The starting design was an antibody Fv directed at an archaeal DNA-directed RNA polymerase, of which the target sequence may represent a single domain.

Target: MVKPKVEILEKTKTSINIKITDYKDITLWGALVDKLRDLNAKAIYREENPLLNNLEVFVEVQDGDAVDAIKSCAKALYLDVDNIENQVTKKLK

Starting design: VH: EVQLQQSGPELEKPGASVKISCKASGYTFTDYNMNWVKQSNGKSLEWIGNINPSDGSTSYNQKFKGRATLTVDKSSSTAYMQLKSLTSEDSAVYYCARLQLFADAKSYWGQGTTLTVSS VL: DIQMTQSPASLSASVGETVTITCRASKNIDIFLAWYQQKQGKSPQLLVYNADSLAEGVPSRFSGSGSGTQFSLKINSLQPEDFGSYYCQHAFNKPYTFGGGTKLEIK

Predicted starting complex, target first:
């Protein structure tokens, strides 16, 4: 099974442009970009070639580190999903 | 300089609809999500929802779903919020905002639009 | 939905005093919390983001702290311009709900 591969195309302190190959779920990347935009970051994704599952993601923040913004938003999404899983597990008892 | 300029005060009757505008300038309108916030009695703040101006996708607080509709006009860099089936509880100040909850040291709010709903 | 419980609802203090406002989340929101100041007749303005990071132009007498479910805004050595209303808002997931607010009045 091929796993997602991340390549940094360009990076500054406040911006990053990455290429993701063999991604599993474009919906997850869409949720991440939406979260970044909600938190006042410039965030765009573009599907480069759907047949190759290649995705390009650009993130820019006005202040701070763009990578930290991505990490924080990903953490929030993970914690939110984890909370739902725990609640379902409790209710099944 | 980022500015969010909202339309003027509205006076409406119960059962009517209203559409409030928010014109953005000083930045690329489609690069950021636009939020709408209600303030009741000069105190209570409620997040109504937001819209991604690039593709028109929306999210709503369930409290407002079905009554609030968020739209944009990309060509004029303007966001809109429509409320229908108005009641006196909709009397409030409504804000558009680029909310800064992470990563940027500044937020941008419109000046607010006062809506009065009375018979 | 995550409820934000803010206290106190109102507070009277004198210039030069130090005050603390608290905000409690009904669920773990990590550090995804902002504080706003709203002066009479004006739009809210950001004071703090990510629980403890000061927004641009905010004086160092303001400080935020907390993580998880418990958060505080501290204002040292109150100035006349600090009187107004204060709100927390979480940025963890939609809906991005606000606390009930704290009105800070001059004594």
């Amino acid at each position: 099974m091929v796993k997602p591969k991340v390549e940094i195309l360009e990076k500054t302190k406040t911006s990053i442009n990455i290429k993701i190959t063999d991604y599993k779920d474009i919906t997850l990347w869409g949720a991440l970009v939406d979260k970044l935009r909600d938190l006042n970051a410039k965030a765009i994704y573009r599907e480069e070639n759907p047949l190759l599952n290649n995705l390009e993601v650009f993130v820019e923040v006005q202040d701070g580190d763009a990578v930290d913004a991505i990490k924080s938003c990903a953490k929030a999404l993970y914690l939110d999903v984890d909370n739902i899983e725990n609640q379902v597990t409790k209710k099944l008892k | 300089e980022v500015q969010l300029q909202q339309s003027g005060p509205e006076l409406e009757k119960p059962g009517a609809s209203v559409k409030i505008s928010c014109k953005a300038s000083g930045y690329t309108f489609t690069d950021y999500n636009m939020n709408w916030v209600k303030q009741s009695n000069g105190k209570s703040l409620e997040w109504i929802g937001n819209i991604n101006p690039s593709d028109g996708s929306t999210s709503y607080n369930q409290k407002f779903k079905g009554r609030a509709t968020l739209t944009v006009d990309k060509s004029s860099s303007t966001a809109y919020m429509q409320l229908k089936s108005l009641t006196s509880e909709d009397s409030a100040v409504y804000y558009c905002a680029r909310l800064q909850l992470f990563a940027d040291a500044k937020s941008y709010w419109g000046q607010g639009t006062t809506l009065t709903v009375s018979s | 939905d995550i409820q934000m419980t803010q206290s106190p609802a109102s507070l009277s203090a004198s210039v030069g005093e130090t005050v603390t406002i608290t905000c409690r989340a009904s669920k773990n929101i990590d550090i995804f919390l902002a504080w706003y100041q709203q002066k009479q007749g004006k739009s809210p303005q950001l004071l703090v983001y990510n629980a403890d990071s000061l927004a641009e132009g905010v004086p160092s007498r303001f400080s935020g702290s907390g993580s998880g479910t418990q958060f505080s805004l501290k204002i040292n050595s109150l100035q006349p311009e600090d009187f107004g209303s204060y709100y927390c808002q979480h940025a963890f997931n939609k809906p991005y709900t606000f606390g009930g607010g704290t009105k800070l009045e001059i004594k």

Numbering runs sequentially along each chain, not by an antibody scheme. Binder residues are marked VH or VL, and unmarked residues belong to the target. Every structure and outcome here was computed, and nothing was measured.

The Fv sat across two helices and the strand and loops beside them. CDR-H1 and CDR-H2 met Arg37, Asp38 and Lys42, while CDR-H3 lay against Leu39, Asn40, Val61 and Gln62. CDR-L1 and CDR-L3 covered the helix running through Ser72 to Asp80, and CDR-L3 also reached Asp34, Lys35 and Asp38. This design was the first reference, to be replaced only when a mutant ranked above it.

## Mutant 1: VH 31 and VL 92

VH aspartate 31 to histidine was paired with VL phenylalanine 92 to tyrosine. The aspartate, in CDR-H1, formed a salt bridge with Lys42, and the phenylalanine, in CDR-L3, packed against Ala76, Leu79 and Asp80.

Binding was predicted to drop, and the reference stood. VH His31 still touched Lys42 but made no salt bridge, and VL Tyr92 kept only the backbone hydrogen bond to Lys35. Either the missing charge pair or the lost helix packing could have been responsible.

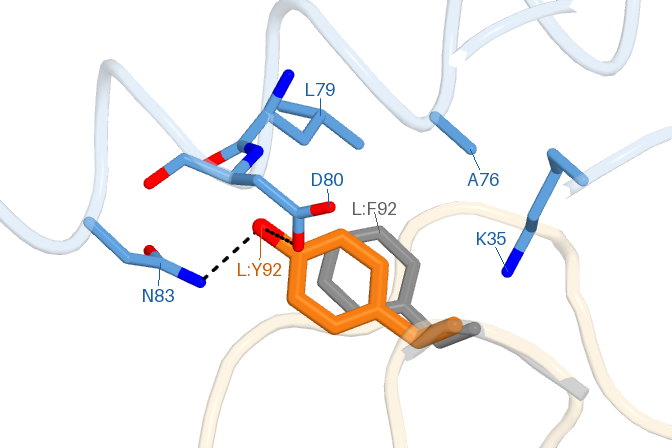
VL phenylalanine 92 to tyrosine near Lys35, Ala76, Leu79 and Asp80, with the old side chain gray, the new one orange and target residues blue. The close-ups each come from a single predicted structure, whose polar contacts are dashed; the text goes by what most predictions agree on, which may be fewer bonds.

## Mutant 2: VH 103

The substitution was VH alanine 103 to threonine, in CDR-H3, where the alanine rested on Val61.

The mutant was predicted to bind about as well as the reference and was not kept. Threonine touched the same valine, so its extra methyl and hydroxyl apparently fitted without finding a useful partner.

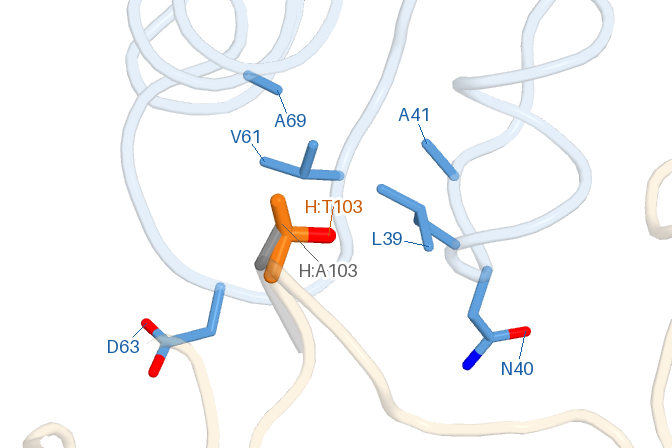
VH alanine 103 to threonine, with Leu39, Asn40, Val61 and Asp63.

## Mutant 3: VL 30

VL aspartate 30 to phenylalanine altered a CDR-L1 residue that lay against Lys75 and Leu79 and formed a salt bridge with the lysine.

This was a large predicted loss for binding, and it was discarded. No reliable pose emerged, so the new contacts were unknown. A ring might have suited Leu79, but it could not replace the charge pairing with Lys75, which probably mattered more.

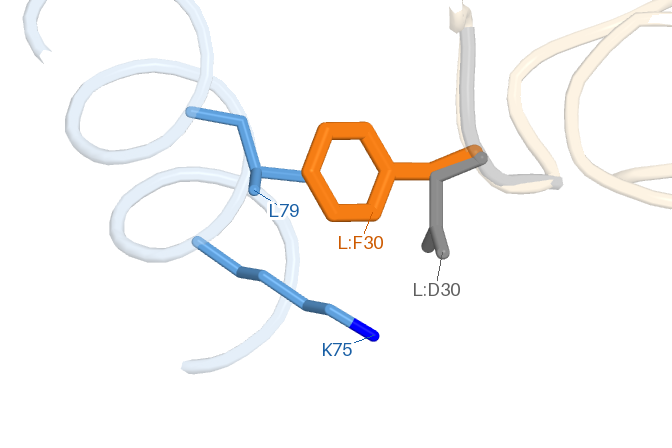
VL aspartate 30 to phenylalanine, laid onto the reference pose beside Lys75 and Leu79.

## Mutant 4: VH 101 and 105

Both substitutions fell in CDR-H3: VH leucine 101 to methionine and VH alanine 105 to tyrosine. The leucine packed on Leu39, whereas the alanine only grazed Asp63.

Predicted binding was tentatively unchanged, and neither was kept. Methionine made only slight contact with Leu39, and tyrosine got no further with Asp63 than alanine had. Both positions seemed tolerant, although opposing effects could have cancelled.

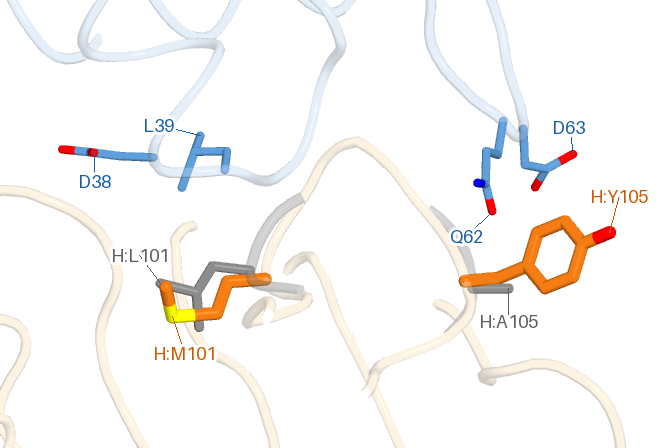
VH leucine 101 to methionine and VH alanine 105 to tyrosine, with Asp38, Leu39, Gln62 and Asp63.

## Mutant 5: VH 31

VH aspartate 31 to arginine was tried alone. Besides pairing with Lys42, the aspartate hydrogen-bonded to Arg37 through its backbone.

Computed binding fell sharply, leaving the reference in place. The complex could not be modelled with confidence. The likely cause was charge reversal, which put a long cationic side chain beside both Lys42 and Arg37.

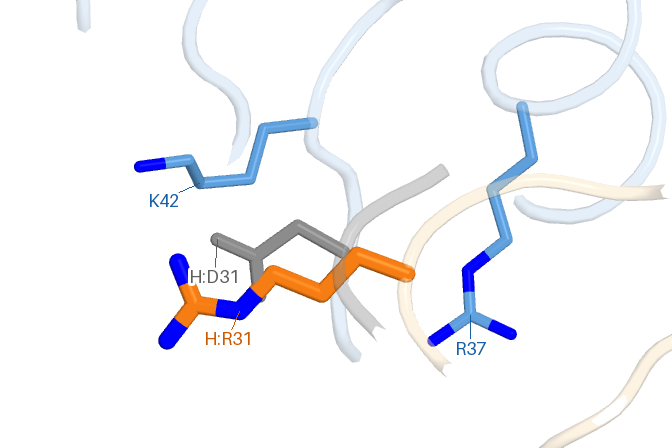
VH aspartate 31 to arginine, with Arg37 and Lys42.

## Mutant 6: VH 103 and VL 91

VH alanine 103 to glycine came with VL alanine 91 to leucine. The VH alanine touched Val61, and the VL alanine, in CDR-L3, made only a backbone hydrogen bond to Lys35.

Carrying both, the Fv was predicted to be a stronger binder, and it became the reference. VL Leu91 kept the hydrogen bond and added packing on Leu39, while VH Gly103 merely brushed Asn40, Gln62 and Asp63. New hydrogen bonds joined VH Asn33 to the backbone of Asp34 and Arg37, and VH Leu101 to that of Leu39. Leucine plausibly filled a hydrophobic gap while glycine let CDR-H3 settle, but the pairing left the credit undivided.

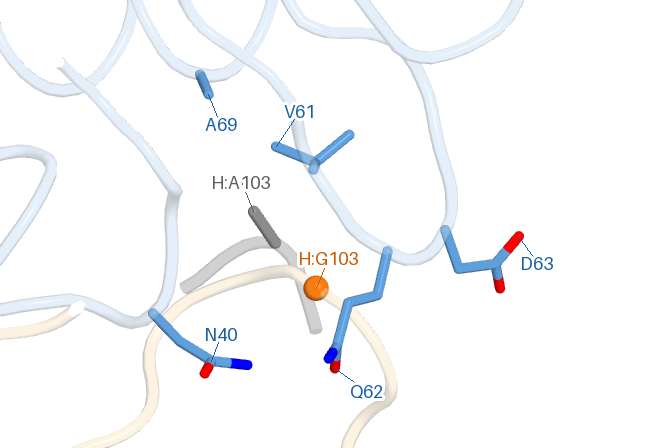
VH alanine 103 to glycine, with Asn40, Val61, Gln62 and Asp63.

## Mutant 7: VH 31 and 98

This mutant combined VH aspartate 31 to glutamate, at the Lys42 salt bridge, with VH arginine 98 to glycine. The arginine, at the base of CDR-H3, hydrogen-bonded to Asn40.

The pair was a predicted loss for binding and was dropped. Glutamate preserved the aspartate's contacts, salt bridge included, but glycine made no lasting contact. The hydrogen bonds from VH Phe102 to Asn40 and from VH Asn33 to the Asp34 backbone also disappeared. Suspicion fell mainly on removing the arginine, which may have braced the loop, though the longer acid was not cleared.

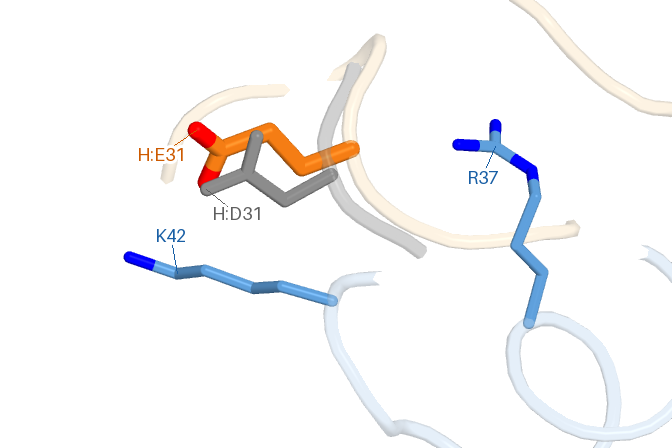
VH aspartate 31 to glutamate, with Arg37 and Lys42.

## Mutant 8: VL 31

VL isoleucine 31 to glutamate changed a CDR-L1 residue that had no persistent contact with the target.

Predicted binding improved, and this mutant became the reference, retaining VH Gly103 and VL Leu91. The glutamate made no persistent contact either. Elsewhere, VH Asp104 gained a hydrogen bond to Asn40 and VH Asn33 lost its bond to the Asp34 backbone. These contacts did not explain the result; longer-range attraction to the target's lysines was only a possibility.

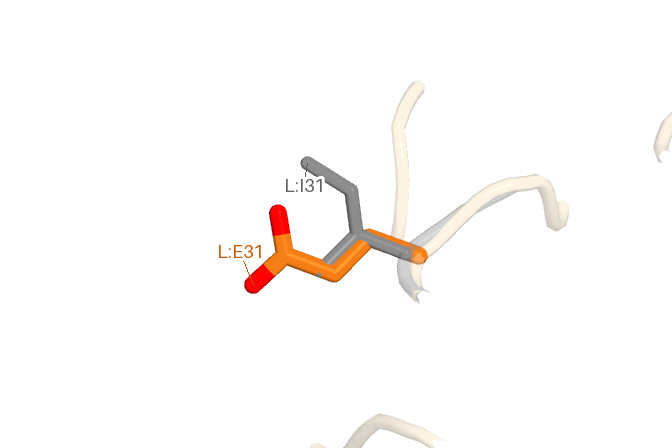
VL isoleucine 31 to glutamate, with no target residue near enough to be drawn.

## Mutant 9: VH 103

VH glycine 103 to serine put a side chain where the glycine lightly touched Asn40, Gln62 and Asp63.

Modelled binding declined, so glycine stayed. Serine only skimmed Asp63, and neighboring VH Phe102 lost both its packing and its backbone hydrogen bond with Asn40. Since threonine had been no worse than alanine earlier, size alone was an unlikely explanation. Glycine may instead have allowed a backbone shape that seated the phenylalanine.

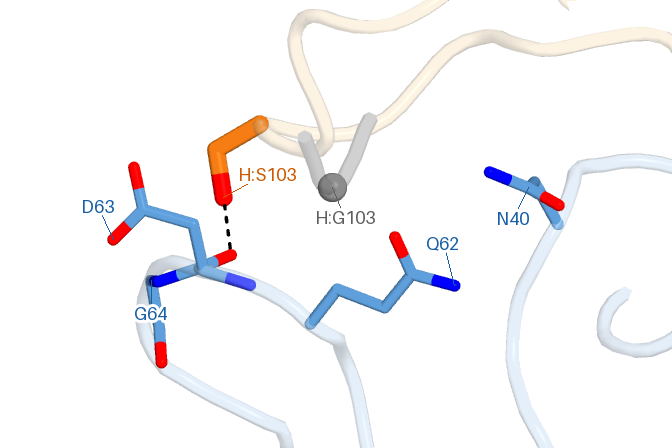
VH glycine 103 to serine, with Asn40, Gln62, Asp63 and Gly64.

## Mutant 10: VH 31

VH aspartate 31 to tryptophan exchanged the acidic partner of Lys42 for a large, neutral ring system.

The mutant was predicted to be a weaker binder than the reference and was set aside. Tryptophan kept the backbone bond to Arg37 and lay against Lys42, without a salt bridge. VH Phe102 left Asn40, Ala41 and Val61 and picked up Ser72, while VL Phe32 reached Lys35. Together with the arginine result, this suggested that bulk could not stand in for negative charge here.

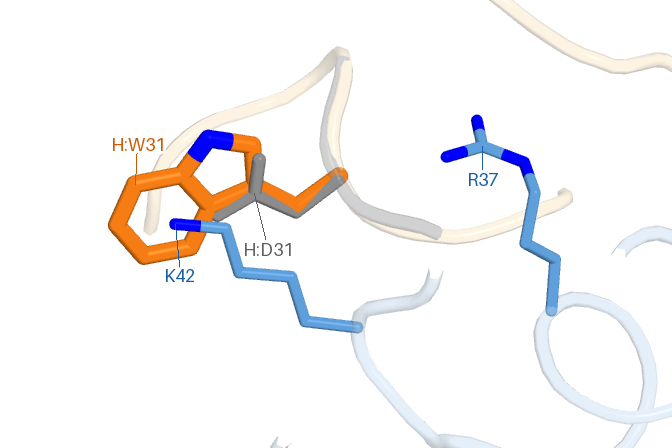
VH aspartate 31 to tryptophan, with Arg37 and Lys42.

## Mutant 11: VH 52 and VL 92

VH asparagine 52 to aspartate accompanied VL phenylalanine 92 to isoleucine. The asparagine, in CDR-H2, hydrogen-bonded to Arg37, and the phenylalanine covered Ala76, Leu79 and Asp80.

The combination was computed to be roughly neutral for binding and was not adopted. VH Asp52 formed a salt bridge with Arg37 but also sat close to Asp34, so repulsion may have offset attraction. VL Ile92 let go of Asp80 but held Ala76 and Leu79, which tyrosine had not done, hinting that this patch suited a nonpolar side chain.

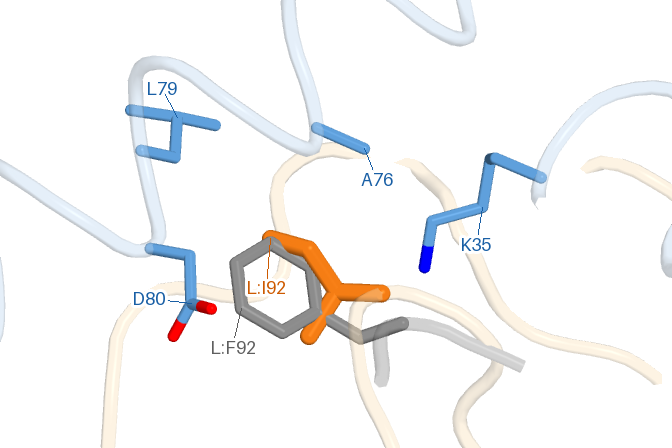
VL phenylalanine 92 to isoleucine, with Lys35, Ala76, Leu79 and Asp80.

## Mutant 12: VH 54 and 99

The substitutions were VH serine 54 to aspartate and VH leucine 99 to aspartate. The serine, in CDR-H2, just reached Arg37, and the leucine, in CDR-H3, made light contact with Asp38, Leu39 and Asn40.

Predicted binding was greatly reduced, and the reference stood. No dependable pose was found. A carboxylate at VH 99 could have been both shielded from water and repelled by Asp38, making it the likelier culprit, but neither substitution was tried alone.

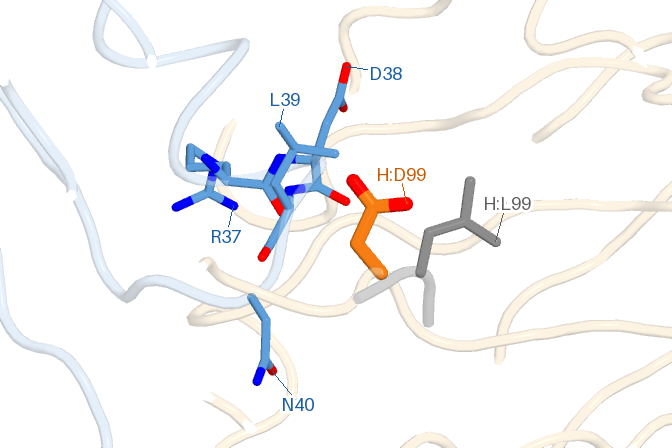
VH leucine 99 to aspartate, laid onto the reference pose near Arg37, Asp38, Leu39 and Asn40.

## Mutant 13: VH 54 and 102

VH serine 54 to tyrosine, at the fringe of Arg37, was joined by VH phenylalanine 102 to leucine. The CDR-H3 phenylalanine nestled among Leu36, Leu39, Asn40, Ala41, Val61, Ala69 and Cys73, with a backbone hydrogen bond to Asn40.

Binding was expected to fall, and both were rejected. Tyrosine stayed marginal, and leucine reached only Leu39 and Ala69. The hydrogen bonds from VH Tyr32 to Gln62 and from VH Leu101 to Leu39 were also lost. Leucine probably underfilled the pocket, although the tyrosine may have contributed.

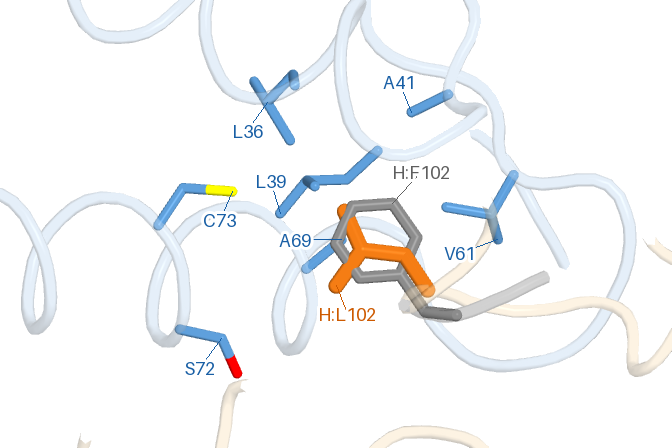
VH phenylalanine 102 to leucine, with Leu36, Leu39, Ala41, Val61, Ala69 and Cys73.

## Mutant 14: VH 33 and 52

VH asparagine 33 to aspartate was combined with VH asparagine 52 to serine. The first asparagine, in CDR-H1, hydrogen-bonded to Asp34, Arg37 and Asp38, and the second to Arg37.

The mutant was predicted to be a far weaker binder and was not kept. Its placement on the target was unresolved. Aspartate would have replaced a hydrogen-bond donor with a negative charge beside Asp34 and Asp38, and serine may have been too short to reach Arg37.

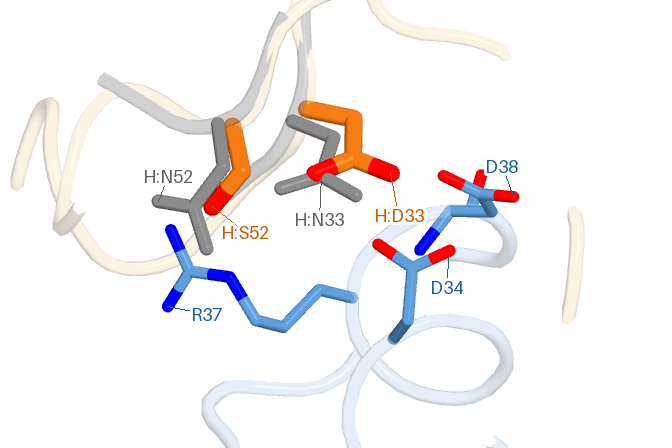
VH asparagine 33 to aspartate and VH asparagine 52 to serine, laid onto the reference pose with Asp34, Arg37 and Asp38.

## Mutant 15: VH 33 and VL 32

VH asparagine 33 to tyrosine came with VL phenylalanine 32 to tyrosine. The asparagine linked Asp34, Arg37 and Asp38, and the CDR-L1 phenylalanine packed on Leu39, Ser72 and Ala76.

This was a severe predicted loss for binding, so the reference was retained. No trustworthy complex resulted. A ring at VH 33 may have crowded the hydrogen-bond network, or the hydroxyl at VL 32 may have been buried without a partner.

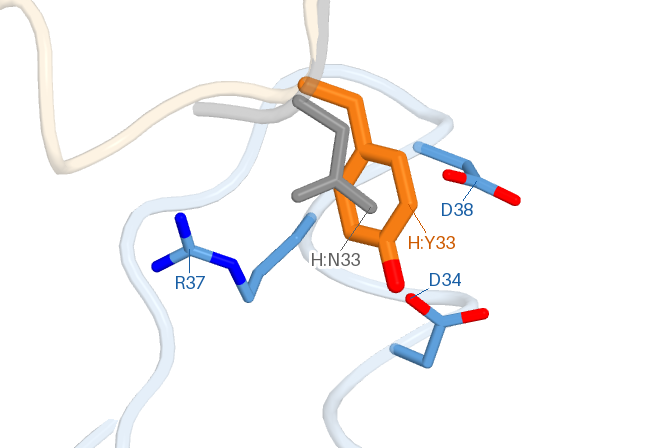
VH asparagine 33 to tyrosine, laid onto the reference pose with Asp34, Arg37 and Asp38.

## The resulting design

The best design was mutant 8, carrying VH alanine 103 to glycine, VL alanine 91 to leucine and VL isoleucine 31 to glutamate. It was predicted to bind far better than the start, and its interface was modelled with confidence.

Final design: VH: EVQLQQSGPELEKPGASVKISCKASGYTFTDYNMNWVKQSNGKSLEWIGNINPSDGSTSYNQKFKGRATLTVDKSSSTAYMQLKSLTSEDSAVYYCARLQLFGDAKSYWGQGTTLTVSS VL: DIQMTQSPASLSASVGETVTITCRASKNIDEFLAWYQQKQGKSPQLLVYNADSLAEGVPSRFSGSGSGTQFSLKINSLQPEDFGSYYCQHLFNKPYTFGGGTKLEIK

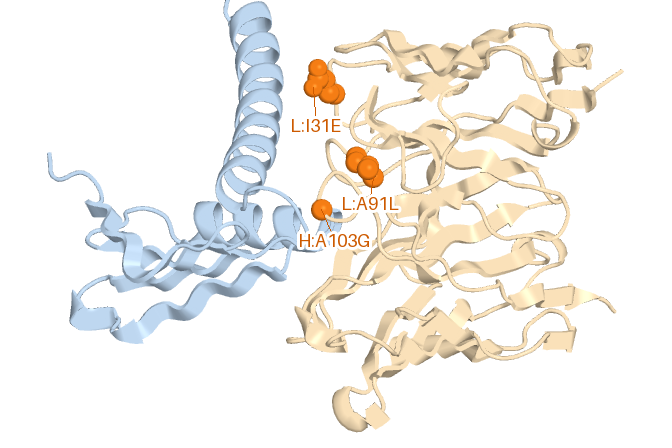
The whole final complex, with the target pale blue, the binder pale orange and side chains that differ from the start as orange spheres.

## What the predictions favored

The predictions favored a hydrophobic center around Leu39, with VH Phe102 filling the adjacent pocket and VL Phe32 and VL Leu91 alongside. Glycine was preferred at VH 103, and either phenylalanine or isoleucine covered Ala76 and Leu79 from VL 92.

Around that center they favored acids at VH 31 and VL 30, facing Lys42 and Lys75, and a small neutral amide at VH 33 for the mixed charges of Asp34, Arg37 and Asp38. VH Arg98 at Asn40 appeared worth keeping, as did VL Glu31, for reasons still unclear. VL Lys94, VL Tyr96 and VH Asn50 also engaged Asp38 but were never varied.

The clearest things to avoid were a basic residue at VH 31 and an aromatic in place of either lysine-facing acid. On the weaker evidence of paired substitutions, the predictions also disfavored new acids near Asp38, a smaller residue at VH 102, and tyrosine at VH 33, VL 32 or VL 92.